The target was a DUF721 domain-containing protein from Bacteroidota, and the sequence used may represent just one domain of it.

Target sequence: MGKGNEYTLKEAIEAMLHAYKLDGKLSEVKLIGTWEKVMGPAIQKYTRKIFIRNRVLYVELASAVLREELSYGKSKIVQSLNEECGGQIIDDIVLT

Starting nanobody (VHH): EVQLVESGGGLVQAGGSLRLSCVASGITSNLFNQAWYRQPPGNERDWVATIVNGLPLYADSVKGRFTVSRDNAKNTLYLQMNSLEPEDTATYYCWDVFGMIWGQGTLVTVSS

Computed backbone of the complex, before any changes:
């Protein structure tokens, strides 16, 4: 258990955490990249800004009417995006 | 499980009109975001029009000529196509965006 053992275990844990954090970041990029595929080109045309923060997808839309209509299907949107990416990447969507 | 069946395609002369229908059956829990696509002979599928909970959106090539609408009581999506041009010749598909399900298609041929 000496210092070398503790140092090696810490290095292994840090490497695993770095890889895990990088994998999570890549999953977020993948999900954002599938927005047009899942929502279609019409909605993509009205999308001004899209990003993920704290497992919430934020989407700024250029149309208040489209934003309101999409708000009725938020849970389905979240489900469809996660399914396309093969995981549980986001928990919620905020339309601004 | 949702099934989509398109109908209303056929042969029409340029300048003519045609109305397509897409009837949804089965589990129709979310027909909120539906679209029409078309696949010209030998080409890829192109987006035509989308309806989001009643809000219609159109590709530039059909804006002003085509009208998408939905009759929720009949679970039917419509595409009214006016001023048809030979370039509109394609197999037209109904698409349920969230269900990611296509219909089988209906052929529209516009002769010059």
């Amino acid at each position: 258990m000496g210092k070398g053992n503790e140092y090696t275990l810490k290095e292994a844990i840090e490497a695993m955490l770095h890889a895990y954090k990088l994998d999570g970041k890549l999953s977020e990029v993948k999900l954002i990249g599938t927005w047009e595929k899942v929502m279609g080109p019409a909605i993509q045309k009205y999308t001004r800004k899209i990003f993920i923060r704290n497992r919430v997808l934020y989407v700024e839309l250029a149309s208040a009417v489209l934003r309101e209509e999409l708000s009725y299907g938020k849970s389905k949107i979240v489900q469809s995006l996660n399914e396309e990416c093969g995981g549980q990447i986001i928990d919620d969507i905020v339309l601004t | 499980e949702v099934q989509l069946v398109e109908s209303g395609g056929g042969l029409v002369q340029a300048g003519g009109s045609l109305r397509l229908s897409c009837v949804a059956s089965g589990i129709t829990s979310n027909l909120f975001n539906q679209a029409w696509y078309r696949q010209p002979p030998g080409n890829e599928r192109d987006w035509v029009a989308t309806i989001v909970n009643g809000l219609p959106l159109y590709a530039d090539s059909v804006k002003g000529r085509f009208t998408v609408s939905r009759d929720n009581a009949k679970n039917t999506l419509y595409l009214q196509m006016n001023s048809l041009e030979p370039e509109d010749t394609a197999t037209y598909y109904c698409w349920d965006v969230f269900g990611m399900i296509w219909g089988q298609g209906t052929l529209v041929t516009v002769s010059s």

The site lay on the target's helices, in the stretches from Val38 to Tyr46 and from Val65 to Glu84. It mixed hydrophobic residues such as Met39, Ile43, Leu66 and Leu70 with charged ones such as Lys45, Glu69, Lys76 and Glu84. Numbering is sequential along each chain and follows no antibody scheme. All structures and binding effects here came from a structure prediction model, with nothing measured in a lab.

## Round 1: Phe32 to Met

Phe32, in the binder's CDR1, lay against the target's Glu69, Leu70 and Gly73. Set against the starting design, which served as the first reference, the Met variant was a weaker predicted binder. It could not be placed reliably on the target, so there were no contacts to explain the loss.

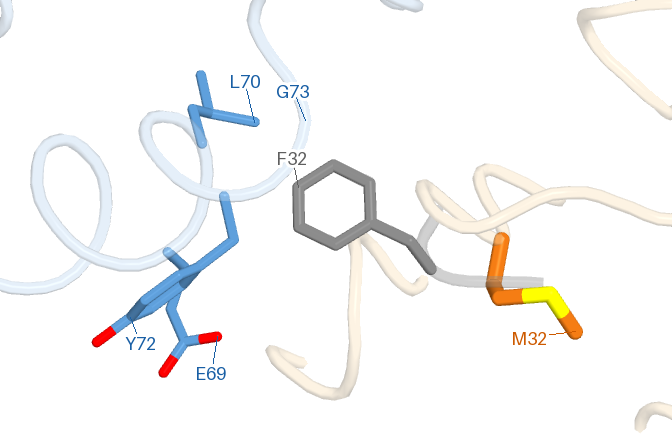
Phe32 to Met, with the old side chain in gray, the new one in orange, and target Glu69, Leu70, Tyr72 and Gly73 in blue. The close-ups each come from a single predicted structure, whose polar contacts are dashed; the text follows the consensus of the predictions, so the two can differ.

## Round 2: Gly54 to Arg

Gly54 in CDR2 had no consistent contact with the target. Changing it to Arg was predicted to be favorable for binding, and the variant became the reference. The arginine rested against the target's Glu69 and formed a salt bridge with it. That pairing need not have caused the gain, since simply replacing a flexible glycine may have steadied the loop.

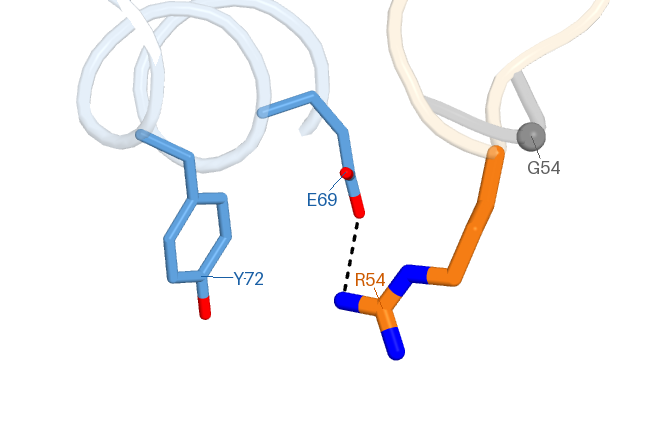
Gly54 to Arg, beside target Glu69 and Tyr72.

## Round 3: Phe98 to Val

Phe98 in CDR3 packed against the target's Met39, Lys76 and Ile77. By the model's reckoning, the Val variant bound more weakly than the reference. The pose shifted, bringing Val98 onto target Tyr72 and binder Met100 onto target Val38. Binder Phe32 left target Leu70, and binder Arg54 lost its salt bridge. Valine was probably too small to fill the ring's place.

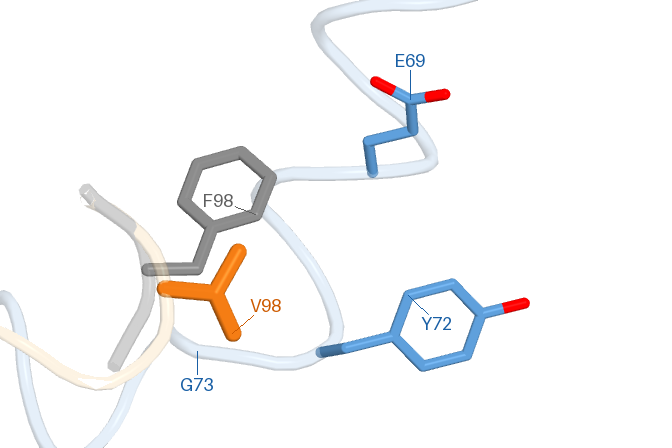
Phe98 to Val, with the old binder laid onto the new pose, near target Glu69, Tyr72 and Gly73.

## Round 4: Asn30 to Met

Asn30 in CDR1 leaned on the target's Lys76. With Met in the sequence, predicted affinity was essentially unchanged, and the reference stayed. Methionine found no lasting partner, which suggested that the original contact contributed little.

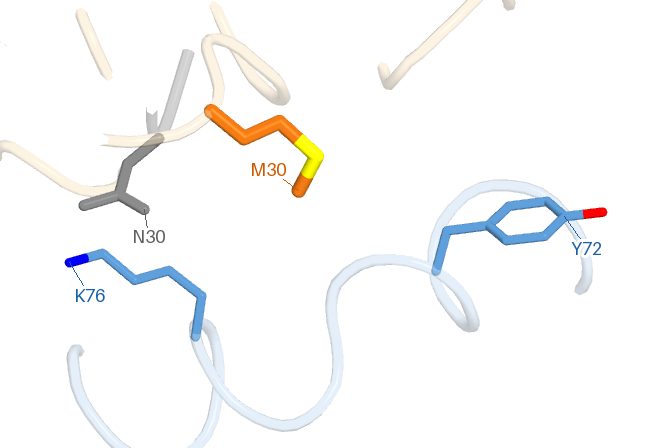
Asn30 to Met, with target Tyr72 and Lys76.

## Round 5: Asn53 to Tyr

Asn53 in CDR2 sat against the target's Glu69 and hydrogen-bonded to it. Modelled in the complex, the Tyr variant appeared to bind more weakly. The ring contacted target Glu69 and Tyr72, but the hydrogen bond was gone. A new backbone hydrogen bond between binder Arg54 and that glutamate apparently did not compensate, so the short amide probably suited this acidic spot better.

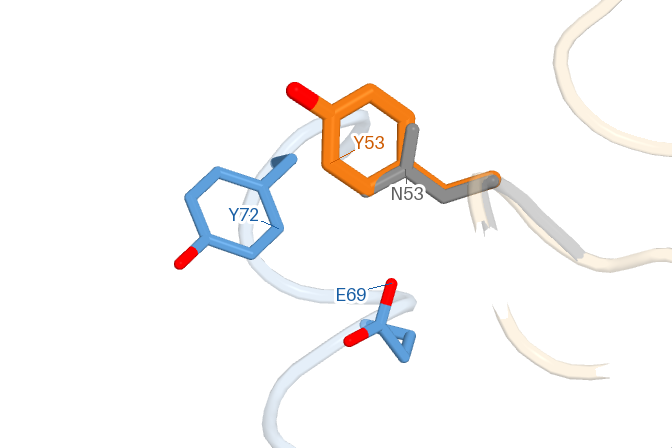
Asn53 to Tyr, next to target Glu69 and Tyr72.

## Round 6: Leu57 to Met

Leu57 in CDR2 covered the target's Ala42 and Tyr46. The edit to Met was computed to be neutral for binding and was not kept. Methionine reached the same residues, so one medium-sized hydrophobic side chain seemed able to stand in for another.

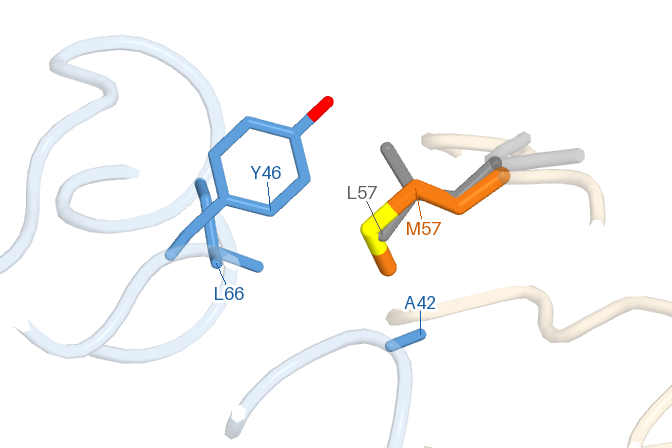
Leu57 to Met, with target Ala42, Tyr46 and Leu66.

## Round 7: Phe98 to Arg

Arginine replaced the CDR3 ring that lay on the target's Met39, Lys76 and Ile77. Against the reference, this variant was predicted to bind less well. Arg98 only grazed target Lys76. Elsewhere, binder Phe32 came off target Gly73, while target Glu69 lost its packing with binder Asn53 and its salt bridge with binder Arg54. A positive charge was probably a poor match for a hydrophobic patch bordered by lysine.

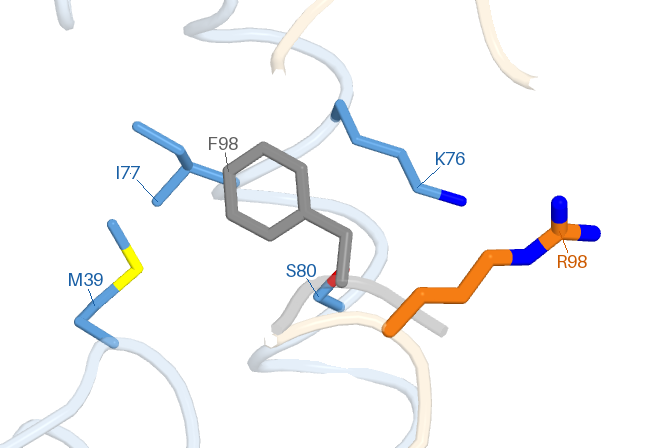
Phe98 to Arg, with target Met39, Lys76, Ile77 and Ser80.

## Round 8: Val52 to Ser

Val52 in CDR2 nestled among the target's Ile43, Leu66 and Leu70. The model rated the Ser variant a weaker binder than the reference. Serine merely brushed target Ile43, Glu69 and Leu70. Binder Ser29 gained a backbone hydrogen bond with target Lys76, and binder Val97 and Phe98 reached target Val38 and Ser80, respectively. Those additions apparently could not offset leaving a hydrophobic cluster facing a small polar group.

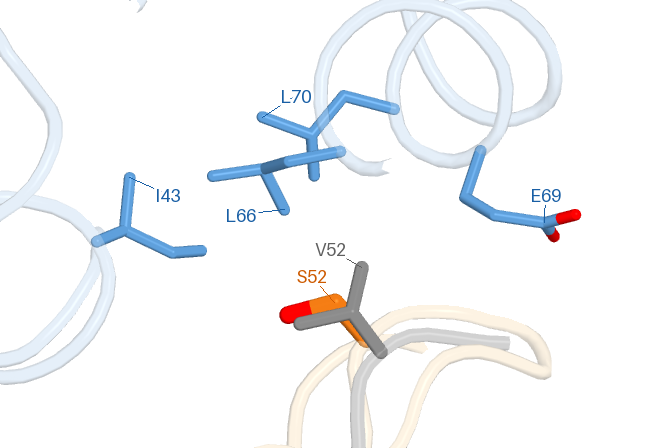
Val52 to Ser, among target Ile43, Leu66, Glu69 and Leu70.

## Round 9: Arg54 to Val

The binder's Arg54 lay along the target's Glu69 and paired with its charge. Once Val took its place, expected affinity was about the same, and Arg stayed in the reference. Valine hardly reached the glutamate. The salt bridge therefore looked dispensable, and the earlier gain more likely came from removing glycine.

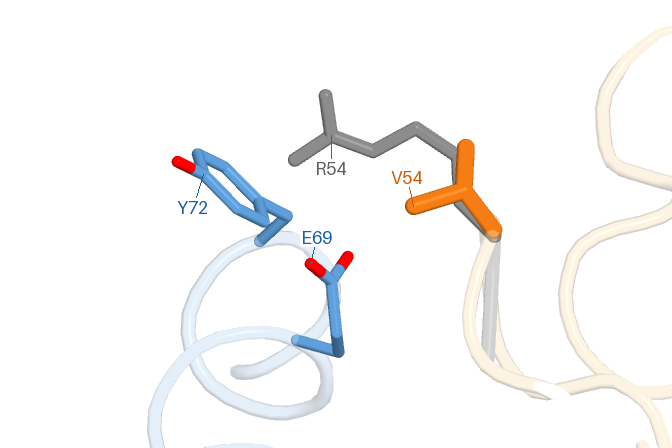
Arg54 to Val, beside target Glu69 and Tyr72.

## Round 10: Met100 to Lys

Met100 in CDR3 rested against the target's Lys37 and Glu84. In the modelled complex, the Lys variant seemed a stronger binder, and it became the reference, retaining Arg54. Lys100 formed a salt bridge with target Glu84 and a hydrogen bond to the backbone of target Ser80. Its amine probably made use of oxygens to which methionine could donate no hydrogen bond.

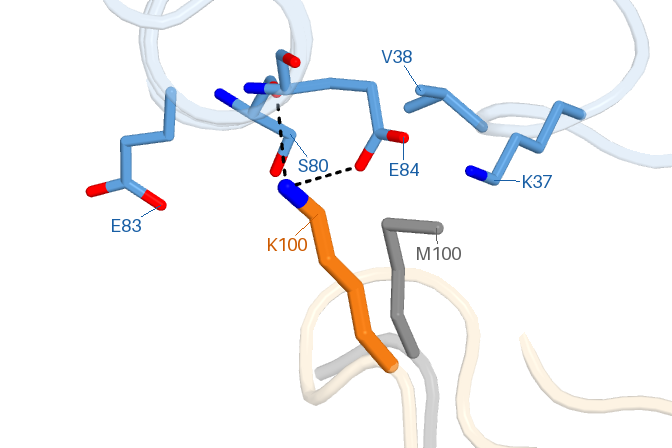
Met100 to Lys, with target Lys37, Val38, Ser80, Glu83 and Glu84.

## Round 11: Arg54 to Asn

In the new reference, binder Arg54 still formed its salt bridge with the target's Glu69. The Asn variant was predicted to be an equivalent binder and was not adopted. Asparagine made only glancing contact with the glutamate. With charged, hydrophobic and neutral polar residues faring alike, an effect on the loop's backbone seemed the simplest explanation.

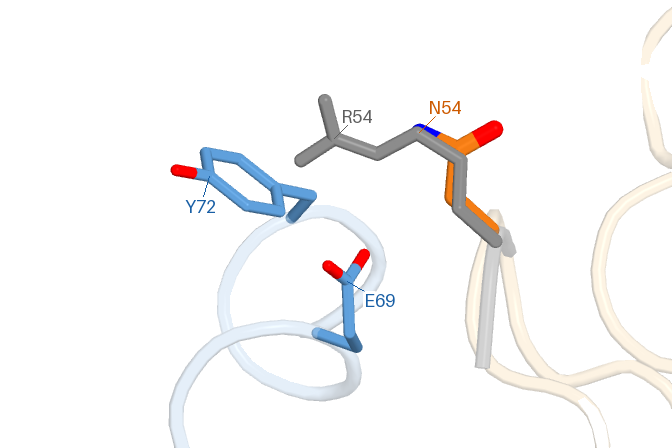
Arg54 to Asn, near target Glu69 and Tyr72.

## Round 12: Phe32 to Lys

The binder's Phe32 now lay over the target's Leu70, Tyr72 and Gly73. Changing it to Lys was neutral for predicted binding, and Phe was retained. Lysine made no stable contact, binder Asn30 left target Lys76, and binder Val52 left target Leu70. However, binder Leu31 moved onto target Leu70, Gly73 and Ile77. This neighbor may have covered for the missing ring, although the earlier Met result warned against counting on such a rescue.

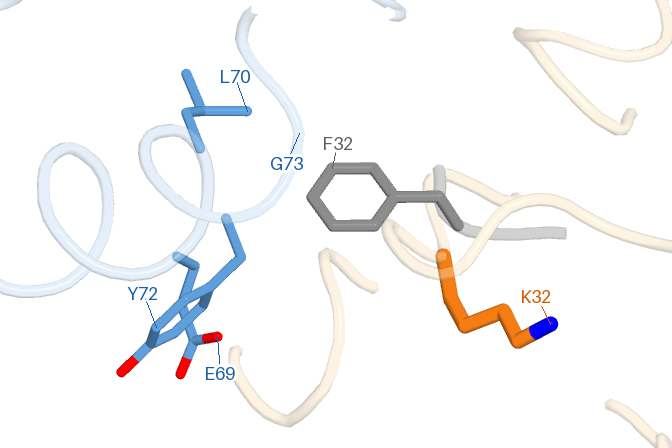
Phe32 to Lys, with target Glu69, Leu70, Tyr72 and Gly73.

## Round 13: Val52 to Leu

This edit lengthened the binder side chain seated among the target's Ile43, Leu66 and Leu70. As the model saw it, the Leu variant bound more weakly than the reference. Leucine kept target Ile43 and Leu70 but lost Leu66, and binder Asn53 no longer packed against target Glu69. Taken with the Ser result, this suggested a need for valine's compact shape as well as its hydrophobicity.

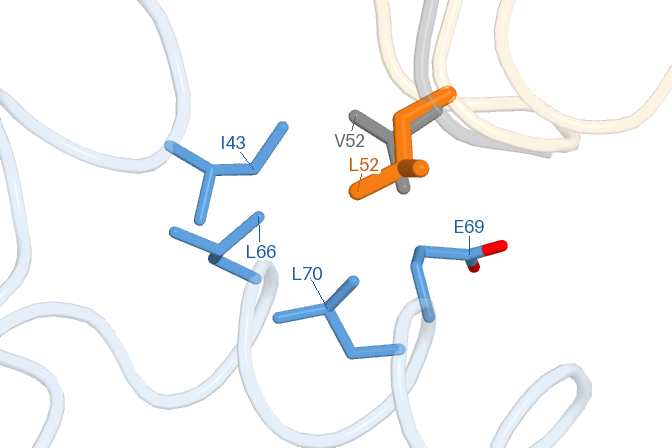
Val52 to Leu, among target Ile43, Leu66, Glu69 and Leu70.

## Round 14: Ser29 to Asn

Ser29 in CDR1 had no regular partner on the target. With Asn there, computed affinity stayed level, so the reference stood. Asparagine found no partner either, as might be expected of a position facing solvent.

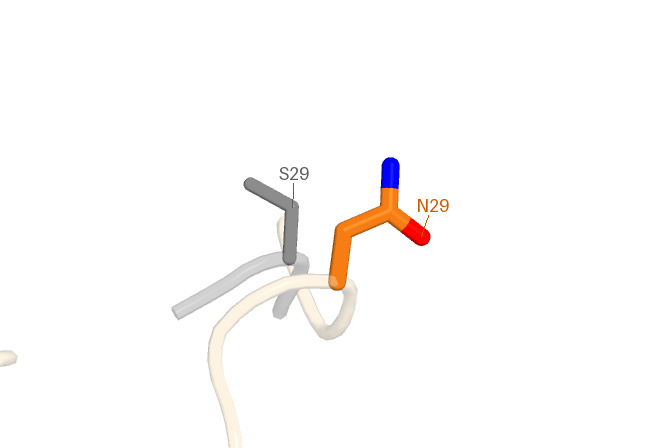
Ser29 to Asn, with no target residue close enough to draw.

## Round 15: Asn30 to Asp

The binder's Asn30, which touched the target's Lys76, was exchanged for its acidic counterpart. Modelled with the target, the variant seemed no different as a binder and was not kept. Aspartate preserved the contact and added a salt bridge to the lysine. The attraction may have done little more than repay the cost of pulling water away from both charges.

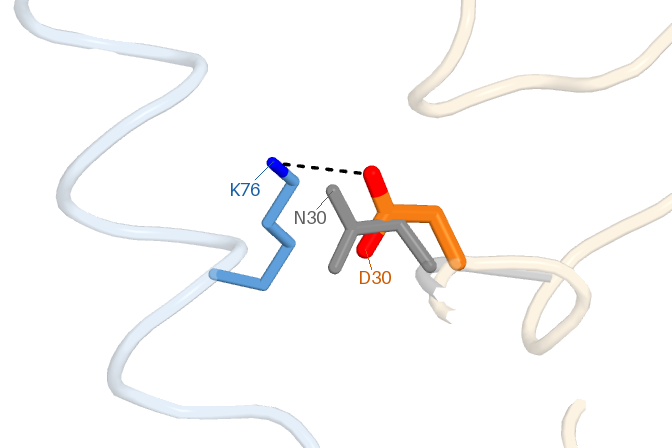
Asn30 to Asp, beside target Lys76.

## Round 16: Asn30 to Ser

Serine shortened the same CDR1 side chain next to the target's Lys76. Compared with the reference, the variant was an equivalent predicted binder, and Asn remained. Ser30 held no persistent contact. Since Met, Asp and Ser were all tolerated, this position probably carried little of the interface.

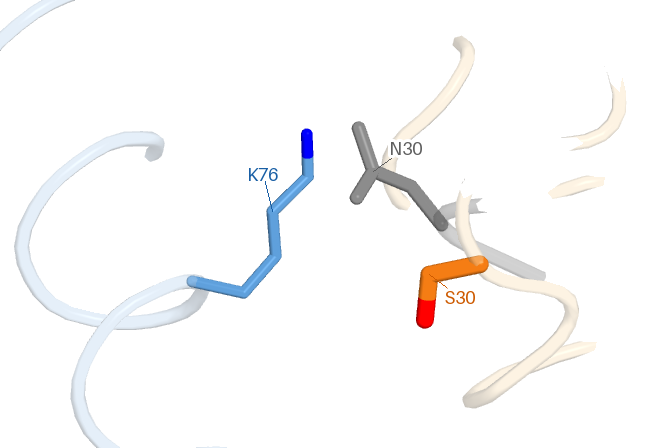
Asn30 to Ser, with target Lys76.

## Round 17: Ser29 to Gly

This edit removed the side chain of binder Ser29, which had no settled contact with the target. It was predicted to be neutral for binding and was left out. Glycine also stayed unengaged, and binder Asn30 slipped off target Lys76, again suggesting that this contact was expendable.

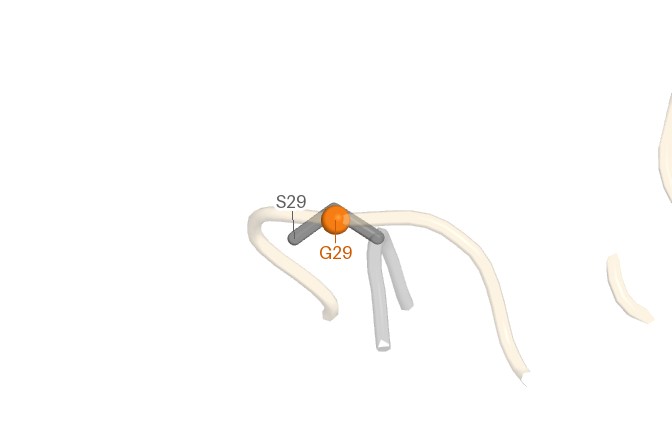
Ser29 to Gly, with no target residue near enough to show.

## Round 18: Leu57 to Asp

Aspartate replaced the CDR2 leucine lying on the target's Ala42 and Tyr46. The model judged this variant a far weaker binder than the reference. Asp57 kept target Ala42, lost Tyr46 and formed a salt bridge with target Lys45, whose bridge to binder Asp60 disappeared. Binder Lys100 also gained packing against target Glu84, while binder Asn30 left target Lys76. The edit probably just traded one salt bridge for another while putting a charge where hydrophobic cover was needed.

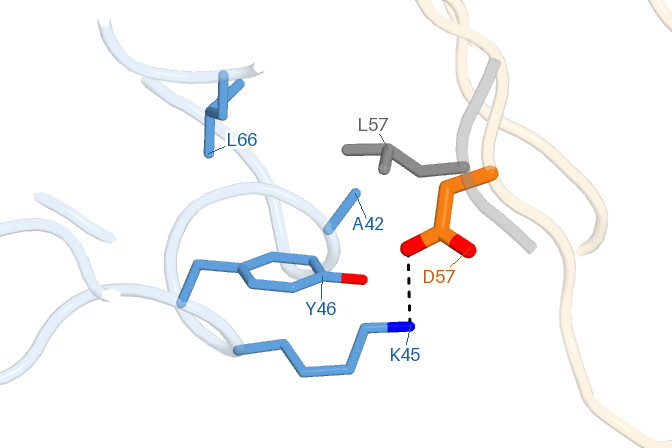
Leu57 to Asp, with target Ala42, Lys45, Tyr46 and Leu66.

## Round 19: Asn33 to Leu

Asn33 in CDR1 only skimmed the target's Met39 and Ile43. Once Leu was in the sequence, predicted affinity was higher, and the variant became the reference. Leucine packed against both residues. The likely reason was that a nonpolar side chain now filled a hydrophobic spot that the amide had covered poorly.

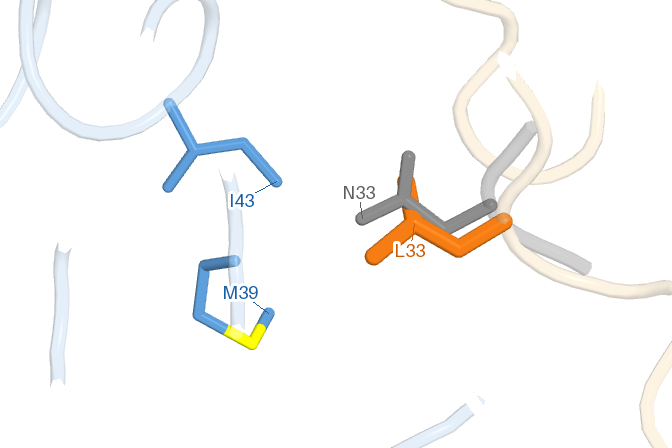
Asn33 to Leu, against target Met39 and Ile43.

## The final design and what the predictions favored

The best design carried Gly54 to Arg, Met100 to Lys and Asn33 to Leu. It was predicted to bind far better than the starting nanobody, with a confidently modelled interface.

Final sequence: EVQLVESGGGLVQAGGSLRLSCVASGITSNLFLQAWYRQPPGNERDWVATIVNRLPLYADSVKGRFTVSRDNAKNTLYLQMNSLEPEDTATYYCWDVFGKIWGQGTLVTVSS

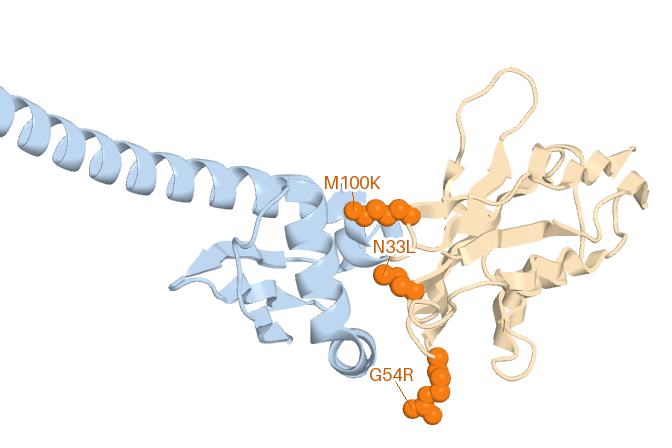
The whole final complex, with the target in pale blue, the binder in pale orange and the side chains that differ from the start as orange spheres.

The predictions favored well-fitted hydrophobic side chains over the target's helices. That meant binder Leu33 on target Met39 and Ile43, compact Val52 among target Ile43, Leu66 and Leu70, Leu or Met at binder position 57 over target Ala42 and Tyr46, and the large ring of Phe98 by target Lys76 and Ile77. Binder Phe32 covered target Leu70 and Gly73, though a neighbor seemed able to take over that job. Binder Trp47, Thr50, Leu55 and Asp60 also made contacts but were never edited, so their importance remained untested.

Among the binder's polar residues, the model preferred Asn53 hydrogen-bonded to target Glu69 and Lys100 paired with target Glu84. Binder position 54 accepted every replacement tried for glycine, while positions 29 and 30 made little difference.

The predictions argued against Ser or Leu at binder position 52, a bulky ring at 53, Met at 32, a small or positively charged residue at 98 and, above all, an acid at 57. A new salt bridge alone was a poor guide to predicted affinity, especially when it came at the cost of hydrophobic packing.